# Recognition of a MIP18 family-like protein by a helical minibinder

A surface that mixes charged and hydrophobic side chains makes competing demands on its partner. Covering the hydrophobic groups releases water and is generally favorable, but covering a neighboring charge is costly unless a polar partner replaces the water that was lost. The site considered here, on a bacterial MIP18 family-like domain-containing protein, posed this problem with a patch of isoleucine and tyrosine set among carboxylates and an arginine.

Target sequence: MDETTDPYRAATGDTAPEPQAATAPAPQAYESWRPDEDIDSHTIKQEEGEPLIGDIVDAIRTVFDPEIPVNIYDLGLIYAIDSRKDGSVKIEMTLTAPGCPVAEDIPIWVRDAVVKVDGTTDIDVEIVWDPPWEPSMMTDYAKIELGIY

Starting minibinder, 71 residues: SAAMMERIFERMMERYRELVRETAGEEEAEEKLQALYELISRVVREFAASPEEAEYYLRRVRERAAEIRAQ

Structure prediction before any mutation:
């Protein structure tokens, strides 16, 4: 699987510039997910204690967009999930429109859902606006739910 | 989970039933139904927790689609 290819320019080497973090990453074991990755490849366990990406995704699937009757994972609003052995989880996500009146609420709903996953200790949900969301980011399931096929 | 997979399956097959109704009498009905069938099959493979679960649900998709089409 090519896990370095993303549908958005900030994270991939398609044409994205490579800002170099000169700093070495922390030595903690680290599990990351990006939209084009197979969830099952992230459920192969290392040791007990770290939150499973699949469980985090399942939790995010319980959070629904207030305008579109599809959960926010299947809408393609989740751009990255980073999970560490100490239980810290960072989620980058976007919204379907920048003027959404519940924009401040959705990250809270996501955090509330993910905190229930075994092994989580600290949940950081960040809204990003680049790349802008577009309908092609939706999963096949969302397309079925919305009649787009 | 098994409960989530069953819920997803029932939702997708309800969409298939709706498409059968919406396309009744259209020249392009078979093409549209085949496209949705293939999309449903991809979702089953993506969401199934094991190859055995995928095989089980792919069989159920086939059987339910045939049942819907026979109505």
């Amino acid at each position: 699987m090519d896990e370095t290819t993303d549908p958005y320019r900030a994270a991939t080497g398609d044409t994205a510039p490579e800002p170099q973090a000169a700093t070495a990453p922390a030595p903690q074991a680290y599990e990351s997910w990006r939209p084009d990755e197979d969830i099952d490849s992230h459920t192969i366990k290392q040791e007990e204690g770290e939150p499973l990406i699949g469980d985090i995704v399942d939790a995010i699937r319980t959070v629904f967009d207030p305008e579109i009757p599809v959960n926010i994972y299947d809408l393609g609003l989740i751009y990255a999930i980073d999970s560490r052995k100490d239980g810290s989880v960072k989620i980058e996500m976007t919204l379907t429109a920048p003027g959404c009146p519940v924009a401040e609420d959705i990250p809270i709903w996501v955090r509330d859902a993910v905190v229930k996953v075994d092994g989580t200790t600290d949940i950081d949900v960040e809204i990003v606006w680049d790349p802008p969301w577009e309908p092609s980011m939706m999963t096949d399931y969302a397309k079925i739910e919305l009649g787009i096929y | 989970s098994a409960a989530m997979m069953e819920r997803i399956f029932e939702r997708m097959m309800e969409r298939y039933r709706e498409l059968v109704r919406e396309t009744a009498g259209e020249e392009e009905a078979e093409e549209k139904l085949q496209a949705l069938y293939e999309l449903i099959s991809r979702v089953v493979r993506e969401f199934a927790a094991s190859p055995e679960e995928a095989e089980y649900y792919l069989r159920r998709v086939r059987e339910r689609a045939a049942e819907i089409r026979a109505q």

All structures were computed, and changes in binding were judged from those predictions, with no laboratory measurement. Each design was made from the best one so far, the incumbent, and compared with it. Target residues are always identified as such, and all other residues belong to the binder.

In the starting model, helix 1 laid M4 against target D58, while I8, M12, R15 and L19 ran along target Y141, I144 and Y149, and R11 formed a salt bridge with target E145. From helix 2, L36, L39 and V43 met the same patch, and F47 rested on target R61. R42 paired with target D140, which also had the like charge of E46 nearby.

## The helical faces over target Y141 and I144

The first design, L36I+V43F, ranked far worse than the start. It could not be placed reliably on the target, so only the old contacts offered evidence: L36 had touched target I144 and Y149, and V43 target D140 and Y141. A phenyl ring may have been too large for position 43, although the altered branching at position 36 could also have contributed.

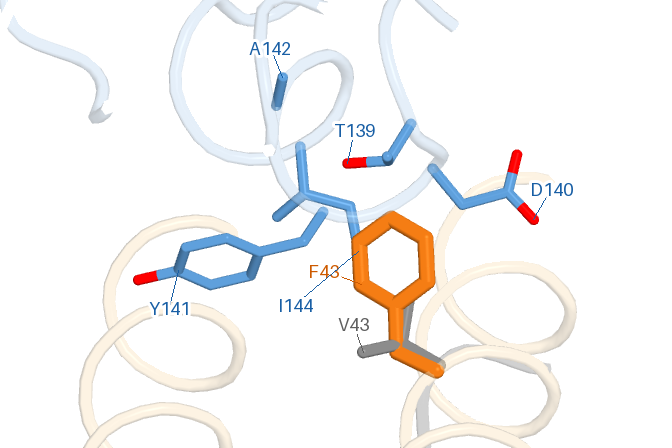
V43F, laid onto the earlier pose near target D140, Y141 and I144, with the old side chain gray, the new one orange and target residues blue. These views use one predicted model apiece and draw its polar contacts as dashes; a bond that most other predictions lack is treated as absent in the text.

V43A was predicted to bind more tightly than the start and became the incumbent. Alanine gave up the valine's contact with target Y141 but stayed against target D140. Meanwhile I40 came into contact with target I144, and R42 added packing to its salt bridge with target D140. Removing two methyl groups apparently let helix 2 settle so that neighboring side chains fitted better.

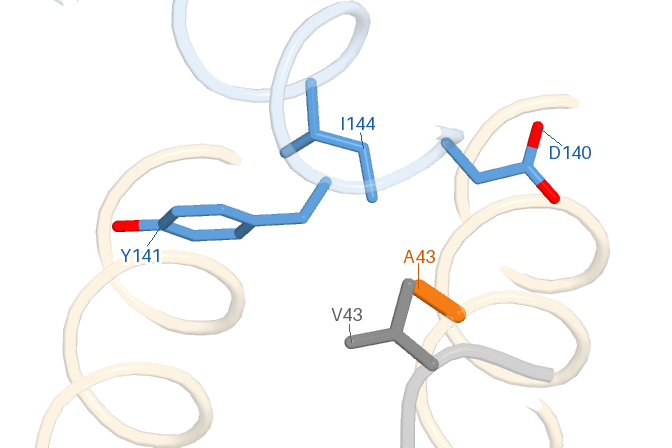
V43A beside target D140, Y141 and I144.

With R15W+L36Y, the design ranked far worse than the incumbent, and no dependable binding geometry emerged. R15 and L36 had both met target I144, one from each helix, and L36 had also reached target Y149. Two aromatic rings probably crowded this shared patch, but the paired edits did not reveal how much harm each did.

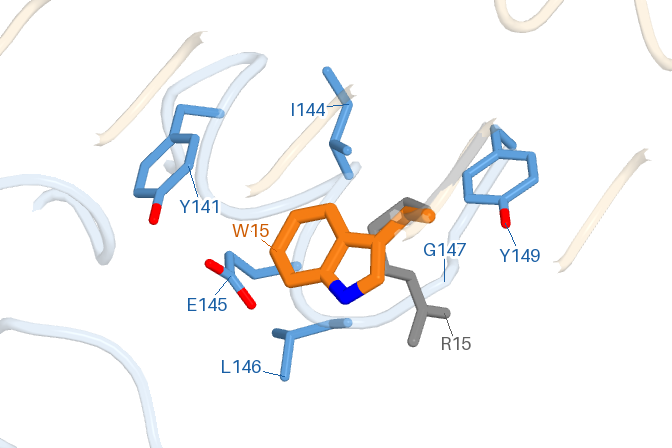
R15W, superimposed on the earlier pose near target Y141, I144, E145 and Y149.

## Target E145 and the binder's loop

R11K weakened predicted binding and was not kept. Arginine had lain against target Y141 and formed a salt bridge with target E145. Lysine touched both residues but made no bridge. Positive charge alone therefore seemed insufficient, perhaps because the longer arginine, with its flat guanidinium group and several hydrogen-bond donors, could better meet the carboxylate from this position.

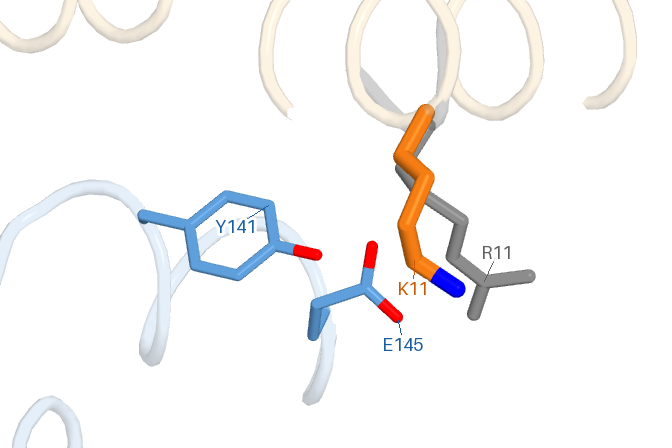
R11K with target Y141 and E145.

The loop edit S50R left the ranking about where it was. Serine had only grazed target D40, and arginine found no lasting partner. A salt bridge appeared elsewhere, between R15 and target E145, without any evident net benefit. The incumbent, still carrying V43A alone, stayed in place.

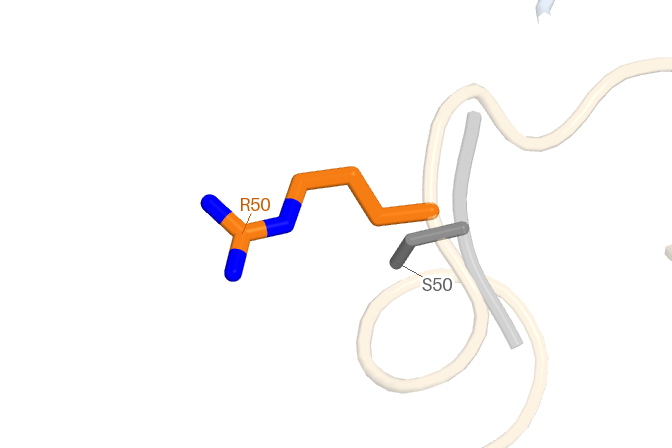
S50R, with no target residue close enough to be drawn.

## Charged borders at target R61, E145 and D140

I8M+R15K ranked better, and both edits were carried forward with V43A. M8 preserved the isoleucine's contact with target Y141 and also reached target R61, as a longer, unbranched side chain might. K15 remained on target I144, as arginine had, while adding packing against target E145 and a hydrogen bond to that residue's backbone. Either set of new contacts could have accounted for the gain, and neither edit was made alone.

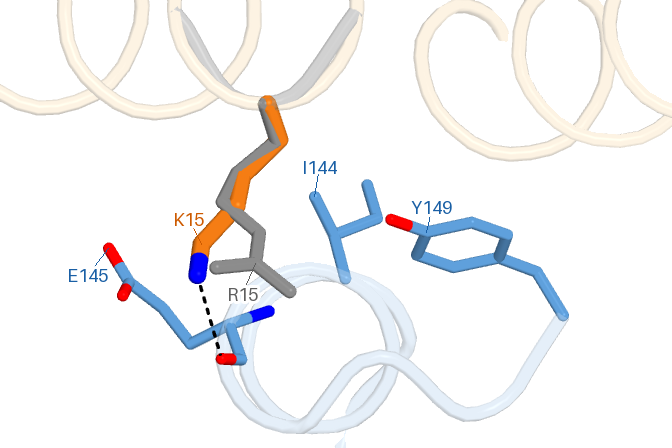
R15K near target I144, E145 and Y149, with the old binder laid onto the new pose.

The design bearing R42M was predicted to bind more weakly than this new incumbent. Arginine had both packed against target D140 and paired with its charge. Methionine instead lay against target W133 and P135, with the binder in a different pose. The loss of the salt bridge may have released an anchor that oriented helix 2, and the new hydrophobic contacts apparently did not compensate.

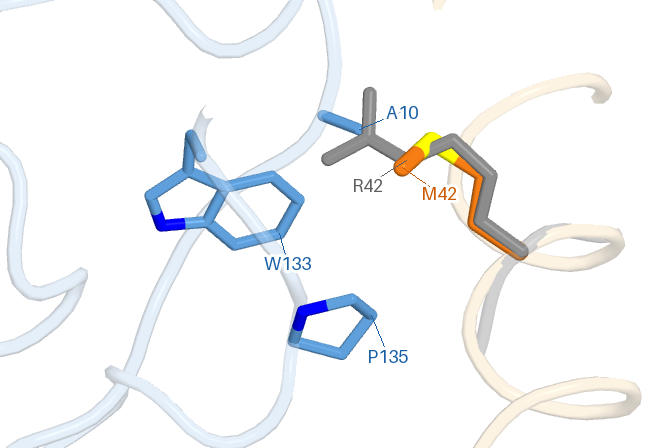
R42M near target A10, W133 and P135, with the old binder superimposed on the new pose.

M8W ranked far below the incumbent and left the binder's placement uncertain. Methionine had spanned target R61 and Y141 with a slender chain that could bend around its neighbors. Tryptophan offered more hydrophobic surface, but its broad, rigid indole probably could not be accommodated in the same space.

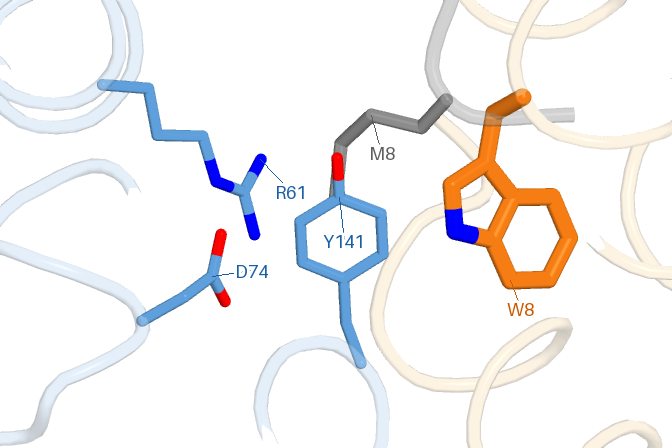
M8W with target R61, D74 and Y141.

## Helix 3 and the acidic rim

E52Y made no appreciable difference to predicted binding and was not retained. Position 52 lay on helix 3, where neither glutamate nor tyrosine kept up a contact with the target. Even a large change in side-chain chemistry appeared to matter little when it fell outside the binding face.

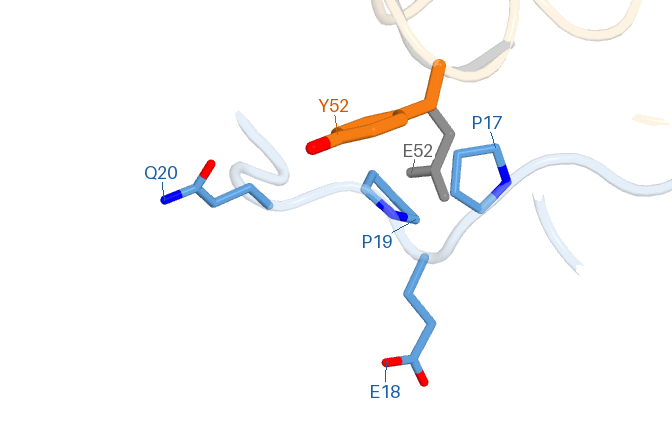
E52Y with target P17, E18, P19 and Q20, the old binder laid onto the new pose.

For R11N+K15H, predicted binding was far weaker, and the model gave no trustworthy arrangement of the complex. In the incumbent, both positions had engaged target E145, R11 through a salt bridge and K15 through a hydrogen bond to its backbone. Asparagine is short and neutral, and histidine is mostly uncharged near neutral pH. The pair probably lacked the reach and charge for those interactions, though their separate effects remained unknown.

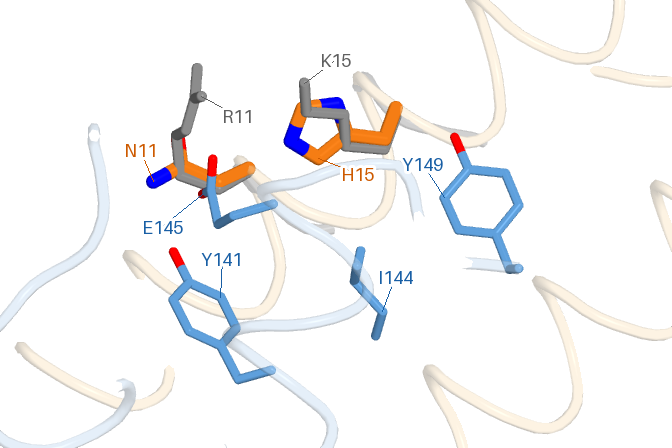
R11N+K15H, laid onto the earlier pose beside target Y141, I144, E145 and Y149.

L39K ranked about level with the incumbent, so leucine stayed. Lysine maintained the contacts with target D140, I144 and Y149 and added a salt bridge to target D140. Its methylene chain seemed able to stand in for leucine. The extra ion pair may have repaid little more than the cost of drawing a charge out of water, particularly as R42 already served that carboxylate.

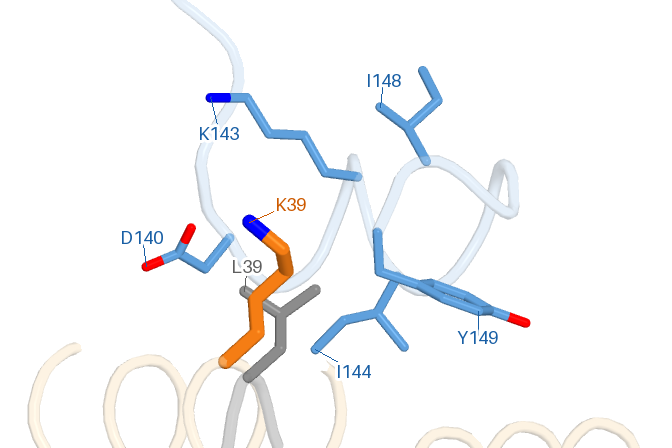
L39K among target D140, K143, I144, I148 and Y149.

## The flanks of target Y141

M8F ranked worse than the incumbent. Phenylalanine held the contact with target Y141 but lost methionine's contact with target R61. Taken with the tryptophan result, this suggested that position 8 needed a suitable shape as well as hydrophobicity, with a flexible chain reaching both neighbors more readily than a ring.

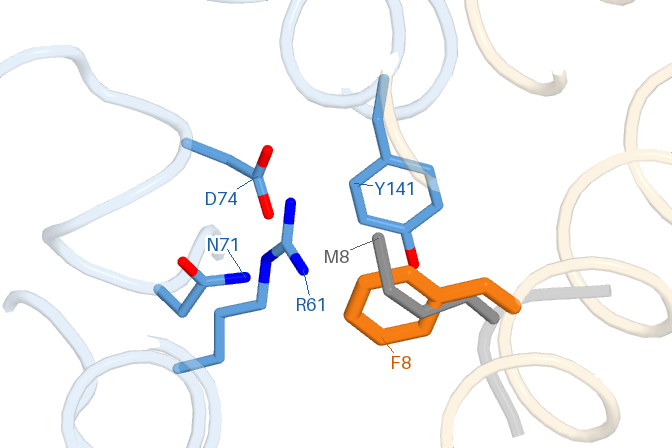
M8F near target R61, N71, D74 and Y141.

A43Y was predicted to bind far more weakly. Tyrosine made more contacts than alanine, touching target Y141 as well as target D140 and forming a hydrogen bond to target R61. However, R42 lost the packing against target D140 that it had gained with V43A. The ring may have propped helix 2 away from its preferred seat, so that a residue gained partners at the expense of the overall fit.

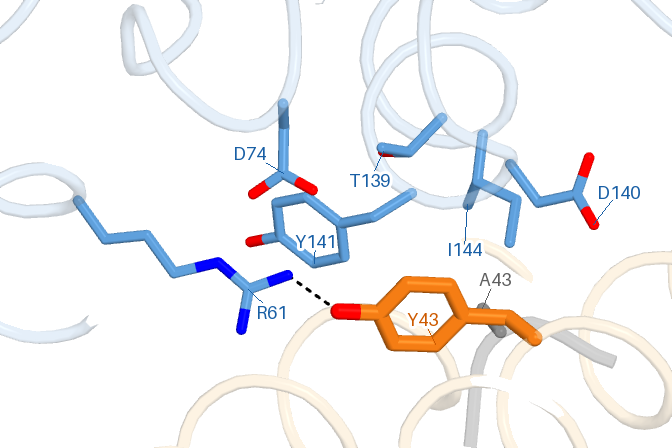
A43Y among target R61, D74, D140, Y141 and I144.

A far worse ranking also followed R42V, for which no reliable pose was obtained. Valine had neither the length nor the charge to reproduce arginine's packing and salt bridge at target D140. Both uncharged replacements at position 42 had thus fared badly. Valine's larger loss may have reflected its short, β-branched side chain, which also suits a helix less well than methionine does.

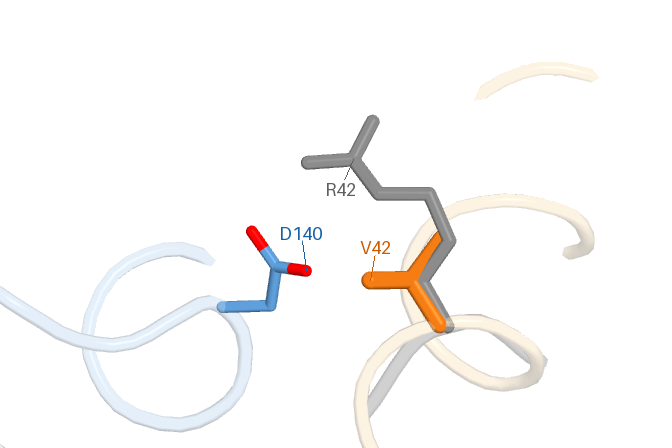
R42V, superimposed on the earlier pose beside target D140.

F47M ranked better and joined V43A, I8M and R15K in the incumbent. Phenylalanine had rested against target R61, whereas methionine lay against target Y141, a ring already contacted from helix 1. The flexible thioether chain may have completed the packing around that tyrosine, although the exchange of one contact for another did not by itself explain the gain.

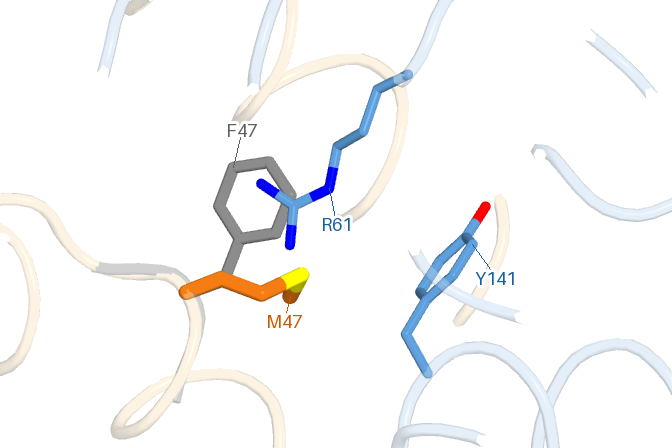
F47M with target R61 and Y141.

Made on that background, A43D gave far weaker predicted binding, and the binder had no well-defined position on the target. Alanine had sat directly against target D140, with E46 already close by. Aspartate would have added another carboxylate to this confined spot, making charge repulsion and the loss of hydration likely causes.

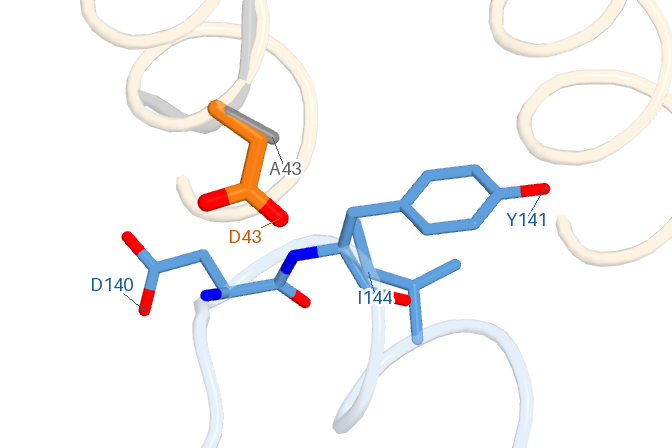
A43D, laid onto the earlier pose near target D140, Y141 and I144.

M8R ranked worse than the incumbent. Arginine stayed on target Y141 and formed a salt bridge with target D74, but gave up methionine's contact with target R61. Other losses ran along the same end of the binder: the backbone hydrogen bond between S1 and target D58, the packing of M4 on target R61, and that of R11 on target Y141. Reaching the carboxylate, or avoiding the like charge of target R61, may have disturbed helix 1 by more than the new bridge was worth.

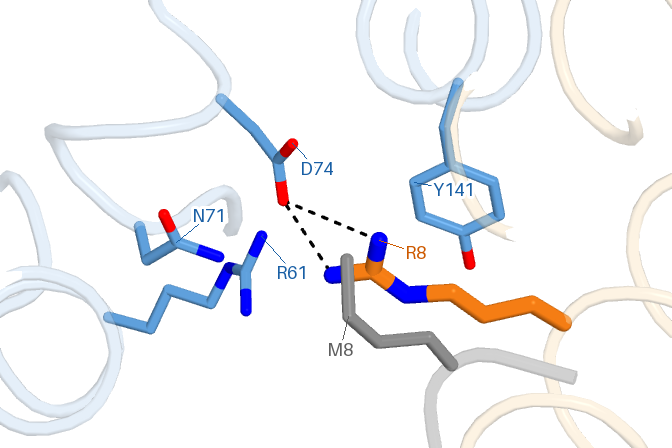
M8R beside target R61, N71, D74 and Y141.

## The interface as a whole

The best design overall was I8M+R15K+V43A+F47M. It ranked far better than the start, and its interface was predicted with confidence.

Its sequence: SAAMMERMFERMMEKYRELVRETAGEEEAEEKLQALYELISRAVREMAASPEEAEYYLRRVRERAAEIRAQ

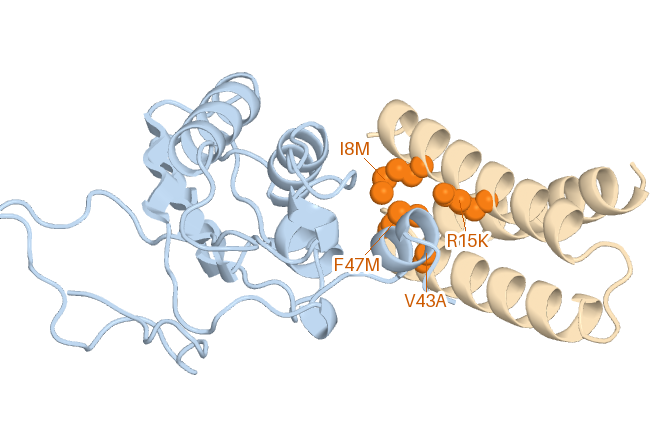
The whole final complex, with the target pale blue, the binder pale orange and the side chains that differ from the start as orange spheres.

The predictions favored a largely aliphatic face over target Y141, I144 and Y149. M8, M12 and M47 met target Y141, while M12, L36, L39 and I40 covered target I144, and L19, L36 and L39 lay on target Y149. S1 and M4 extended the interface to target D58. Several of these positions were never varied, or never alone, so their roles rested on modelled contacts. Where direct comparisons existed, flexible methionine was preferred to phenylalanine, tryptophan and arginine at position 8, and to phenylalanine at position 47. Position 43 was best served by small, neutral alanine, while position 39 accepted either leucine or lysine.

At the acidic rim, the predictions favored long, positively charged side chains: arginine at position 42 for target D140 and arginine at position 11 for target E145. Lysine at position 15 reached the backbone of target E145, though its benefit was not separated from that of M8. The edits at positions 50 and 52 offered no advantage, and a new salt bridge did not ensure a better ranking. The choices to avoid, on these predictions, were aromatic bulk at positions 8 and 43, a carboxylate at position 43 against target D140, and replacements that broke the salt bridges of R11 or R42.